User: An aspartate on a helix of my target, the anti-sigma regulatory factor (a Ser/Thr protein kinase) from Nonomuraea, faces my starting nanobody. How do the two proteins meet around it?

Target: MTWSFTRADARHLRRSLATHVAGRGLSGVRCAEFVLAVHEGVMNVVEHGGGAGRVRLWRARHLLCCEISDGGPGIPTQCLDRAGMPGPDGECGRGLWLMDQLTDTVTVTSGLQGTVIQISVRLPA

Starting nanobody: QVQLQESGGGLVQAGGSLRLSCAASGSISRSDFMGWYRQAPGKEREFVAAISRGNLRIYADSVKGRFTISRDNAKNTVYLQMNSLKPEDTAVYYCAVIGLGPPSDQYWGQGTQVTVSS

Backbone model:
């Protein structure tokens, strides 16, 4: 399942995402946590990555996976210090930290062709 | 006093693999991120990969799918598995440790040479 989004869509995307995640094997607190993690990724794109992006949600066996991508300039320099690491003052570092805390894996790839954030959680048995 | 001990560099043929290691020792108060940078002759230092204490991994697009970063929090050690190496990966690879917060802490290794021959 795939959505394109802009800044105007971000709040509506969060509500729509909650419905689709609940239908794919997460419920209660785990559903809310995953949706929050995806929302933080979307807000990274909206506020720091170029303002428009794409979210893809799918299930792979025992994993619920989500990919947030944009075609912008990559992870904004404001999220990274001048050496290219997540910055100490963390303008978007808190969002990345929160995704890390709420999900089982987070992978970020960034470069001239944009940013891809991939997150996953293990589904309950 | 903080020391970063890098190892695993060397000479390898294109298509080959190397695994870099970096152990942090001494009075490190925080290690929120550990990672790798590289600098080829005549070029600026560039970001390669970083990993949080948790499950967050960040890669430069140029190494996606070929390099894998991991860490052992108990040993304050970060690893970089480099597969499908290309001559363009030839550089000095620097380990970095970053503690987030005011003030931030940043520590750098001395570097280890990776040379990929055609």
């Amino acid at each position: 399942m795939t959505w394109s989004f802009t800044r105007a869509d971000a709040r509506h995307l969060r509500r729509s995402l909650a419905t689709h995640v609940a239908g794919r094997g997460l419920s209660g607190v785990r559903c809310a946590e995953f949706v929050l993690a995806v929302h933080e990724g979307v807000m990274n794109v909206v506020e720091h990555g170029g303002g428009a992006g794409r979210v893809r949600l799918w299930r792979a066996r025992h994993l619920l996976c989500c990919e947030i991508s944009d075609g912008g300039p990559g992870i904004p320099t404001q999220c990274l210090d001048r050496a290219g690491m997540p910055g100490p003052d963390g303008e978007c570092g808190r969002g990345l930290w929160l995704m890390d805390q709420l999900t089982d894996t987070v992978t970020v790839t960034s470069g001239l062709q944009g940013t891809v954030i991939q997150i996953s959680v293990r589904l309950p048995a | 006093q903080v020391q970063l001990q890098e190892s695993g560099g060397g000479l390898v043929q294109a298509g080959g693999s190397l695994r870099l290691s970096c152990a942090a020792s001494g009075s490190i108060s925080r290690s929120d991120f550990m990672g790798w940078y590289r600098q080829a002759p005549g070029k600026e230092r560039e970001f390669v990969a970083a990993i949080s204490r948790g499950n967050l991994r960040i890669y430069a697009d140029s190494v996606k799918g070929r390099f894998t970063i991991s860490r052992d929090n108990a040993k304050n050690t970060v690893y970089l598995q480099m597969n499908s190496l290309k001559p363009e990966d030839t550089a000095v690879y620097y380990c970095a440790v970053i503690g987030l917060g005011p003030p931030s802490d940043q520590y750098w290794g001395q570097g280890t040479q990776v040379t990929v021959s055609s």

Model: All structures and binding outcomes here are computed predictions, not measurements. With each chain numbered sequentially, rather than by an antibody scheme, that aspartate is target D100. It hydrogen-bonds to binder S52 and the backbone of N55 and L56 in CDR2. Binder N55, R57, Y59 and D61 pair backbone to backbone with the target strand from V106 to S110. Binder F33, I98 and L100 rest against target P86, M85 and P88, respectively.

User: Call the best design so far the parent. What does F33T/R57K/I98F/G101A do to it?

Model: Predicted binding is far weaker. The edits span all three CDRs, altering the residues that meet target P86, M85 and the strand, plus a glycine with no stable contact. The model cannot place this candidate reliably, and no single edit can be blamed.

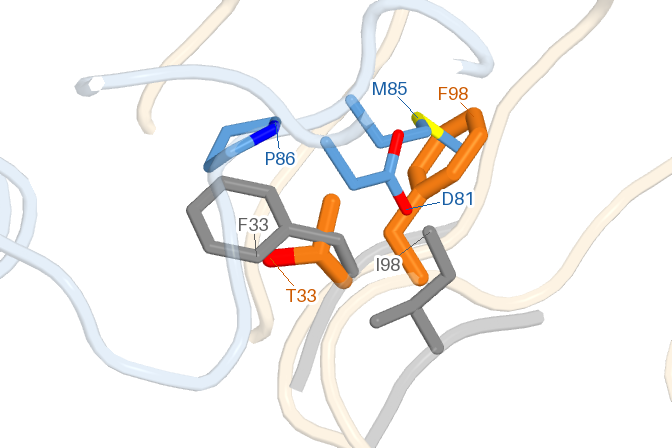
F33T and I98F are laid onto the parent's pose near target D81, M85 and P86, with old side chains gray, new ones orange and target residues blue. In every panel, a dashed line is a polar contact in that particular model; only those that persist from model to model count as bonds in the text.

User: What about G35F, in CDR1?

Model: It scores far below the parent. Binder G35 has no lasting target contact, yet phenylalanine leaves the docking uncertain. A large ring may crowd the nanobody's own binding face.

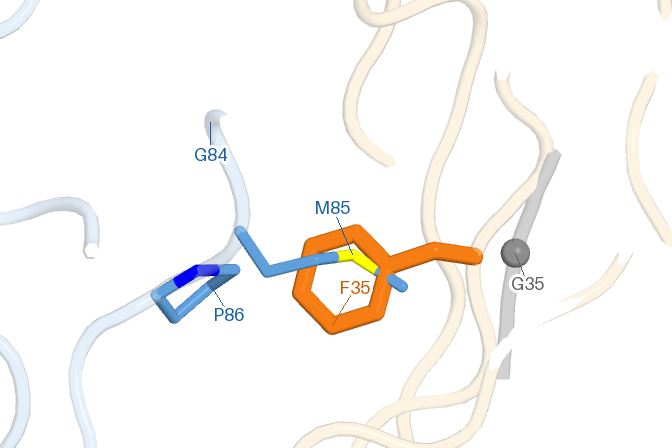
G35F is laid onto the parent's pose near target G84, M85 and P86.

User: And L56I, in CDR2?

Model: It is predicted to bind worse. Isoleucine keeps leucine's packing against target D100 and V106 and adds L96, but the hydrogen bonds to D100 from its backbone and from binder S52 disappear. Branching next to the backbone may disturb this turn.

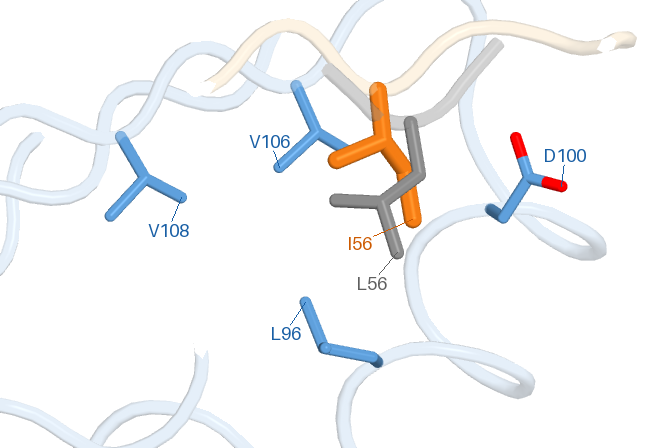
L56I is shown with target L96, D100, V106 and V108.

User: How does F33I/L56M/R57L/L100N fare?

Model: By the model, it is much less likely to bind. The original residues meet target P86, D100, the strand and P88, whereas the candidate finds no dependable position. The effects of the four edits cannot be separated.

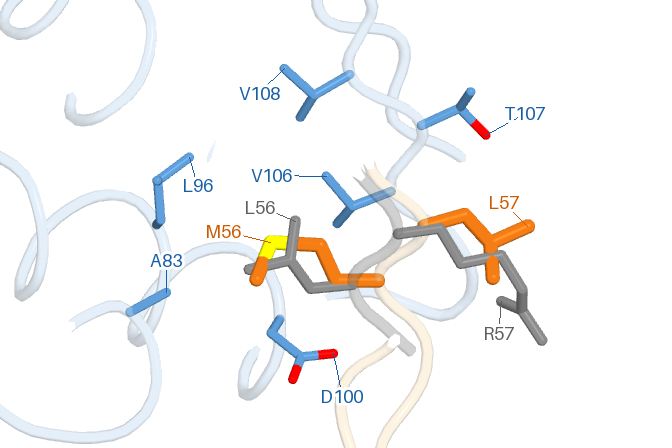
L56M and R57L appear with target L96, D100 and V106 to V108.

User: What happens with N55D, in CDR2?

Model: It is predicted to be very harmful. Binder N55 hydrogen-bonds with target D100 and the backbone of D104 and V106, but with aspartate no convincing complex forms. A negative charge is probably repelled between target D100 and D104, and the side chain can no longer donate a hydrogen bond.

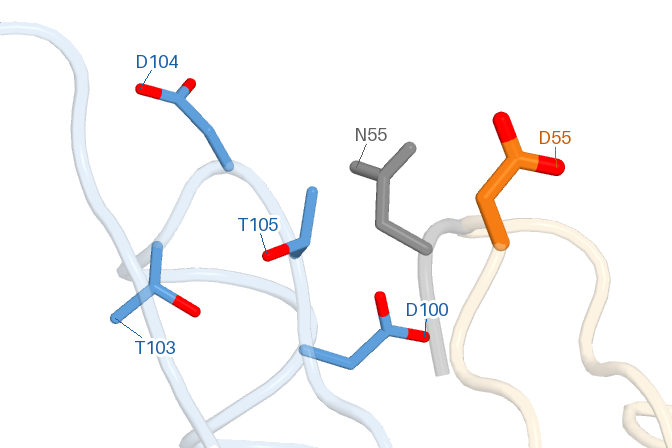
N55D is laid onto the parent's pose beside target D100, T103, D104 and T105.

User: And Y59H, further along CDR2?

Model: Predicted binding is much weaker. Binder Y59 lies against target T107 while its backbone pairs with V108 and S110. With histidine the placement becomes unreliable, perhaps because a smaller, more polar ring supports that pairing poorly.

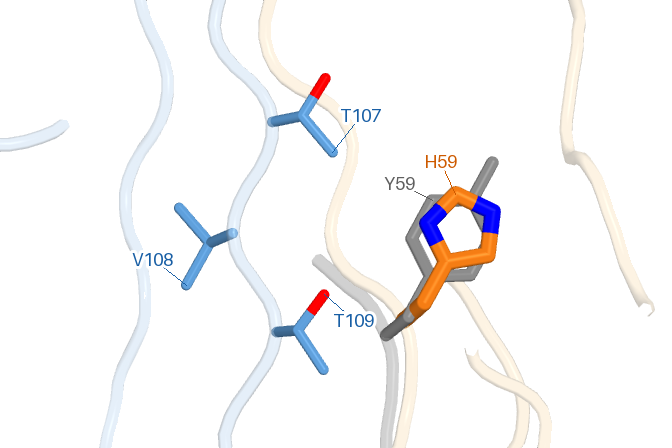
Y59H is shown with target T107, V108 and T109.

User: What does R57T do?

Model: It scores far below the parent. Binder R57 pairs with target V106 and V108, and the threonine candidate has no settled binding mode. Threonine could make the same backbone bonds, so the contacts do not explain the loss.

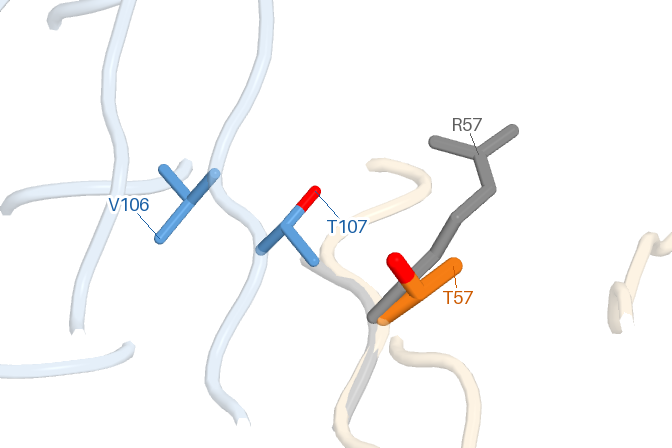
R57T is laid onto the parent's pose next to target V106 and T107.

User: What about S52T/N55R/L56P/I58N, all in CDR2?

Model: This candidate is predicted to bind far worse. The replaced residues engage target D100, the strand and P86, and no trustworthy docking remains. Proline cannot donate a backbone hydrogen bond, and asparagine replaces a nonpolar contact with target P86 and V108, but neither cause is isolated.

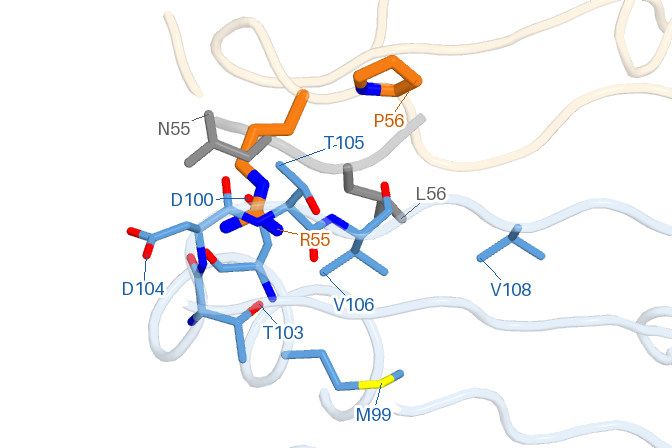
N55R and L56P are laid onto the parent's pose near target D100, D104 and V106.

User: And P103G, in CDR3?

Model: Predicted binding is stronger, so this candidate replaces the starting design as parent. Neither residue holds a target contact here. Glycine may let CDR3 settle differently, though the contacts do not establish that.

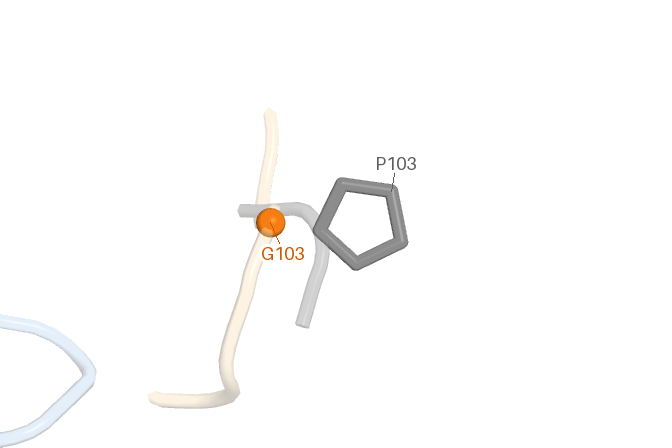
P103G is shown with no target residue near enough to draw.

User: What does the neighboring S104R do?

Model: It is predicted to be harmful. Serine has no regular partner on the target, and arginine only grazes target D81, while binder L56 loses the contact it has with target L96 in this parent. A glancing approach between opposite charges apparently does not compensate.

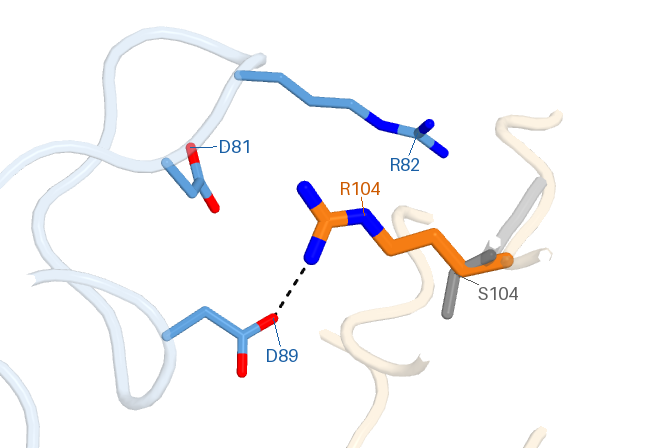
S104R appears near target D81, R82 and D89, with the parent laid onto the new pose.

User: How does F33P fare, in CDR1?

Model: The model makes it far less likely to bind. Binder F33 now leans on target M85, and with proline the complex is uncertain. Losing the aromatic surface or constraining the backbone could be responsible.

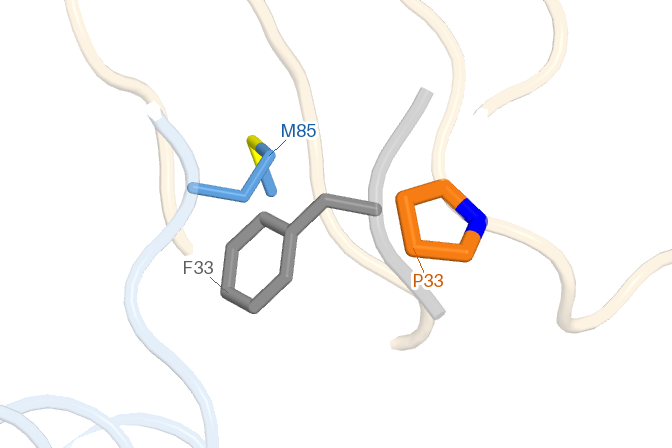
F33P is shown beside target M85.

User: And R57I?

Model: It scores far below the parent. Isoleucine retains arginine's backbone bonds to target V106 and V108, so the contacts leave this unexplained. Like threonine, it branches next to the backbone, a shape this position may tolerate poorly.

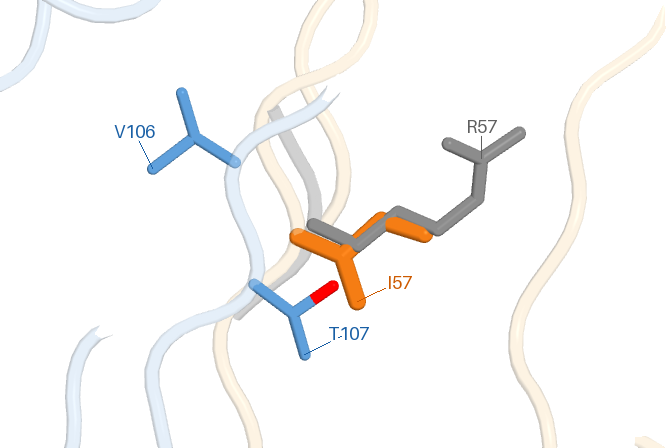
R57I is shown with target V106 and T107.

User: What happens with S29P/R57Y/L100I/G101F?

Model: It is predicted to bind better and becomes the parent. In CDR3, binder L100 rests on target P86 and G101 skims P88, whereas I100 and F101 both pack against target W97, whose broad ring suits nonpolar partners. Binder Y57 keeps the strand pairing and adds target T105, P29 in CDR1 has no stable contact, and N55 stops packing against target D104. Covering W97 plausibly helps, but no edit earns the credit alone.

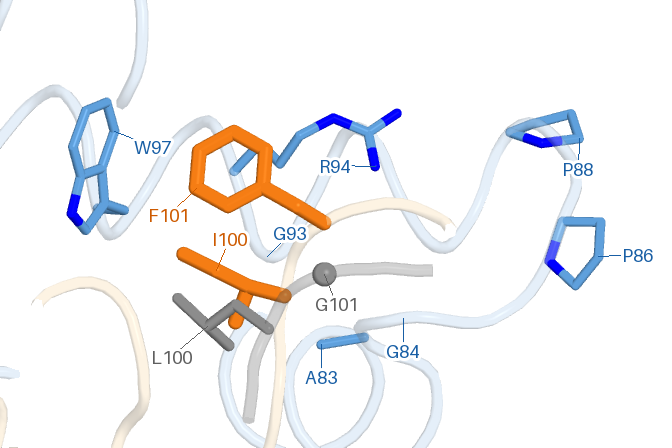
L100I and G101F appear with target P86, P88, G93, R94 and W97.

User: What about L56M by itself?

Model: It scores above the parent and is carried forward, although it belongs to an earlier losing combination. Like leucine, methionine touches target L96, D100 and V106, though the backbone bond to D100 goes. Elsewhere, binder D61 gains packing against target S110, and binder P102 against target G90. The flexible, unbranched chain may let the whole interface seat better.

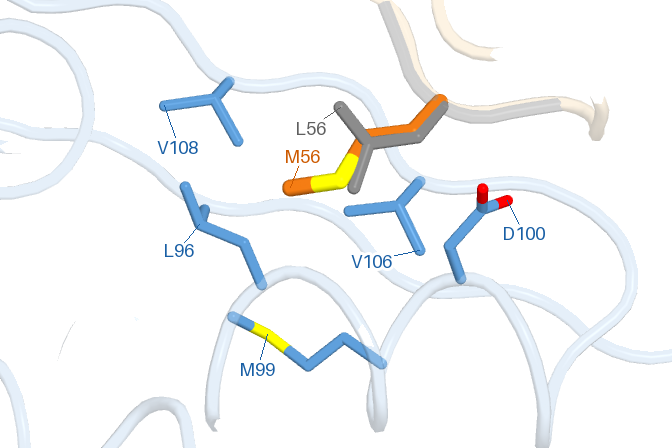
L56M is shown among target L96, M99, D100, V106 and V108.

User: And A50G/Y57I/F101T/P102K?

Model: Predicted binding is far weaker. In the parent, binder A50 brushes target L80, Y57 pairs with the strand, F101 covers target R94 and W97, and P102 meets target G90. The candidate cannot be placed with confidence. Isoleucine at 57 is suspect from its earlier result, as is losing the F101 ring, but the edits are not separated.

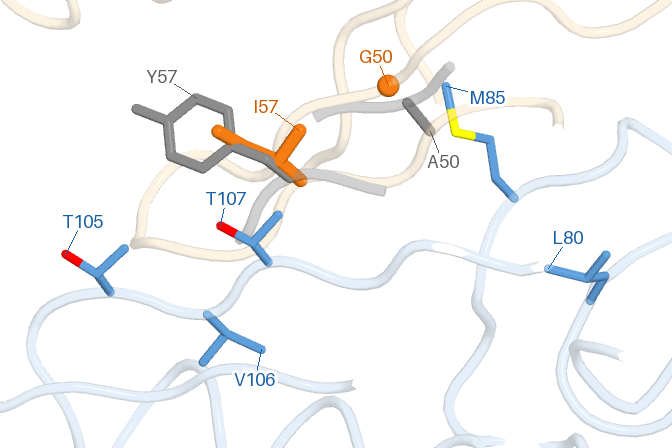
Y57I and A50G appear with target L80, M85 and T105 to T107.

User: What does I100F do, in CDR3?

Model: It is predicted to bind worse. Binder I100 contacts target G93 and W97, while phenylalanine trades G93 for L96, and binder I98 loses target L80. The ring may be too bulky to sit against this helix without displacing its neighbors.

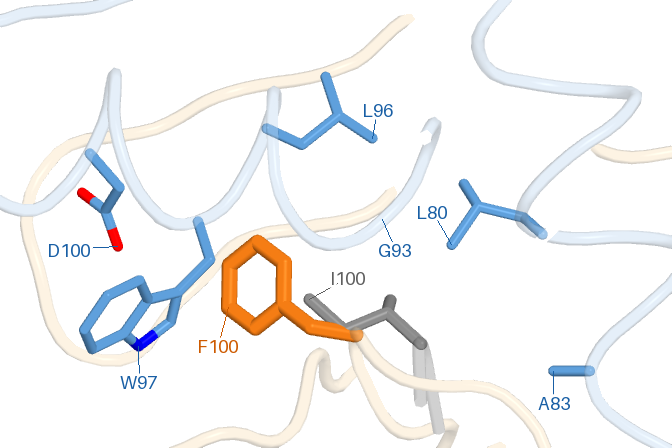
I100F is shown with target L80, G93, L96 and W97.

User: And I98F, in the same loop?

Model: That edit is predicted to be harmful. The side chain moves from target L80 to M85, and the nanobody shifts. Binder F47 loses target T77 and L80, and binder I58 also loses L80. The larger residue seems to break up a nonpolar cluster around that leucine.

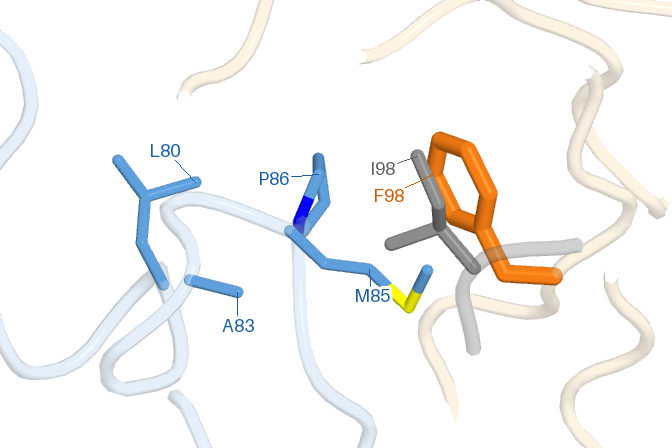
I98F appears with target L80, A83, M85 and P86.

User: How does G54H fare, in CDR2?

Model: It scores far below the parent. Binder G54 only just reaches target D100, and histidine leaves no reliable docking. The turn may need glycine's small size or backbone freedom.

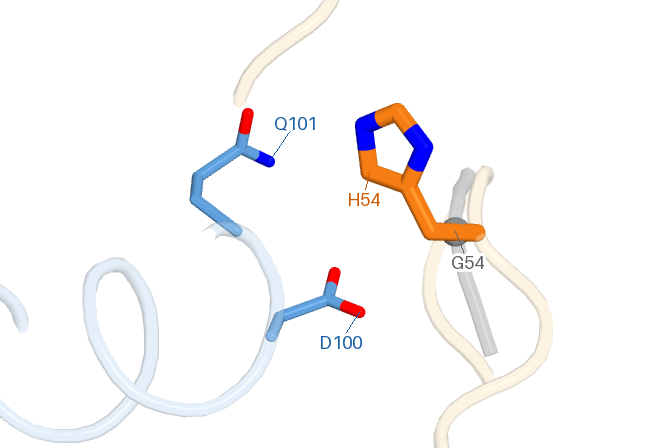
G54H is laid onto the parent's pose beside target D100 and Q101.

User: Which design is best overall, and what does this target want?

Model: The best carries S29P/L56M/R57Y/L100I/G101F/P103G. It scores far above the start, with a confidently predicted interface.

Its sequence: QVQLQESGGGLVQAGGSLRLSCAASGSIPRSDFMGWYRQAPGKEREFVAAISRGNMYIYADSVKGRFTISRDNAKNTVYLQMNSLKPEDTAVYYCAVIGIFPGSDQYWGQGTQVTVSS

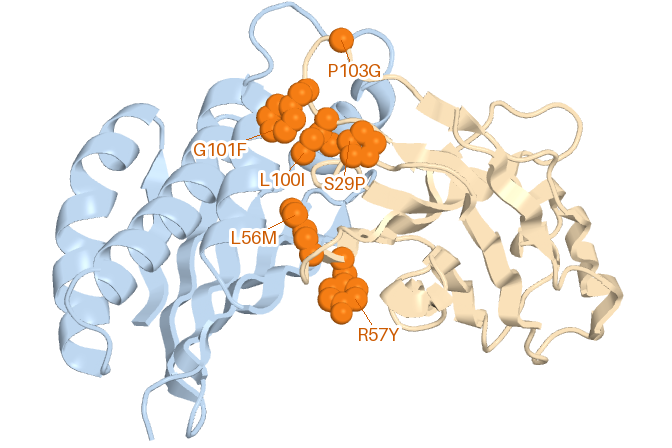
The whole final complex shows the target in pale blue, the binder in pale orange and side chains that differ from the start as orange spheres.

The predictions favor backbone pairing with the target strand from V106 to S110, through binder N55, Y57, Y59 and D61, with K64 hydrogen-bonding to target T109. Around target D100, they favor a hydrogen-bonding S52, a tiny G54, a neutral N55 and a flexible, nonpolar M56. The best design also surrounds target L80 with nonpolar F33, F47, I58 and I98, and covers target W97 with aliphatic I100 and aromatic F101, in a CDR3 that does better with glycine at 103.

On the binder, the predictions disfavor negative charge at 55, isoleucine at 56, threonine or isoleucine at 57, histidine at 59, proline at 33, arginine at 104, and rings in place of G35, G54, I98 or I100.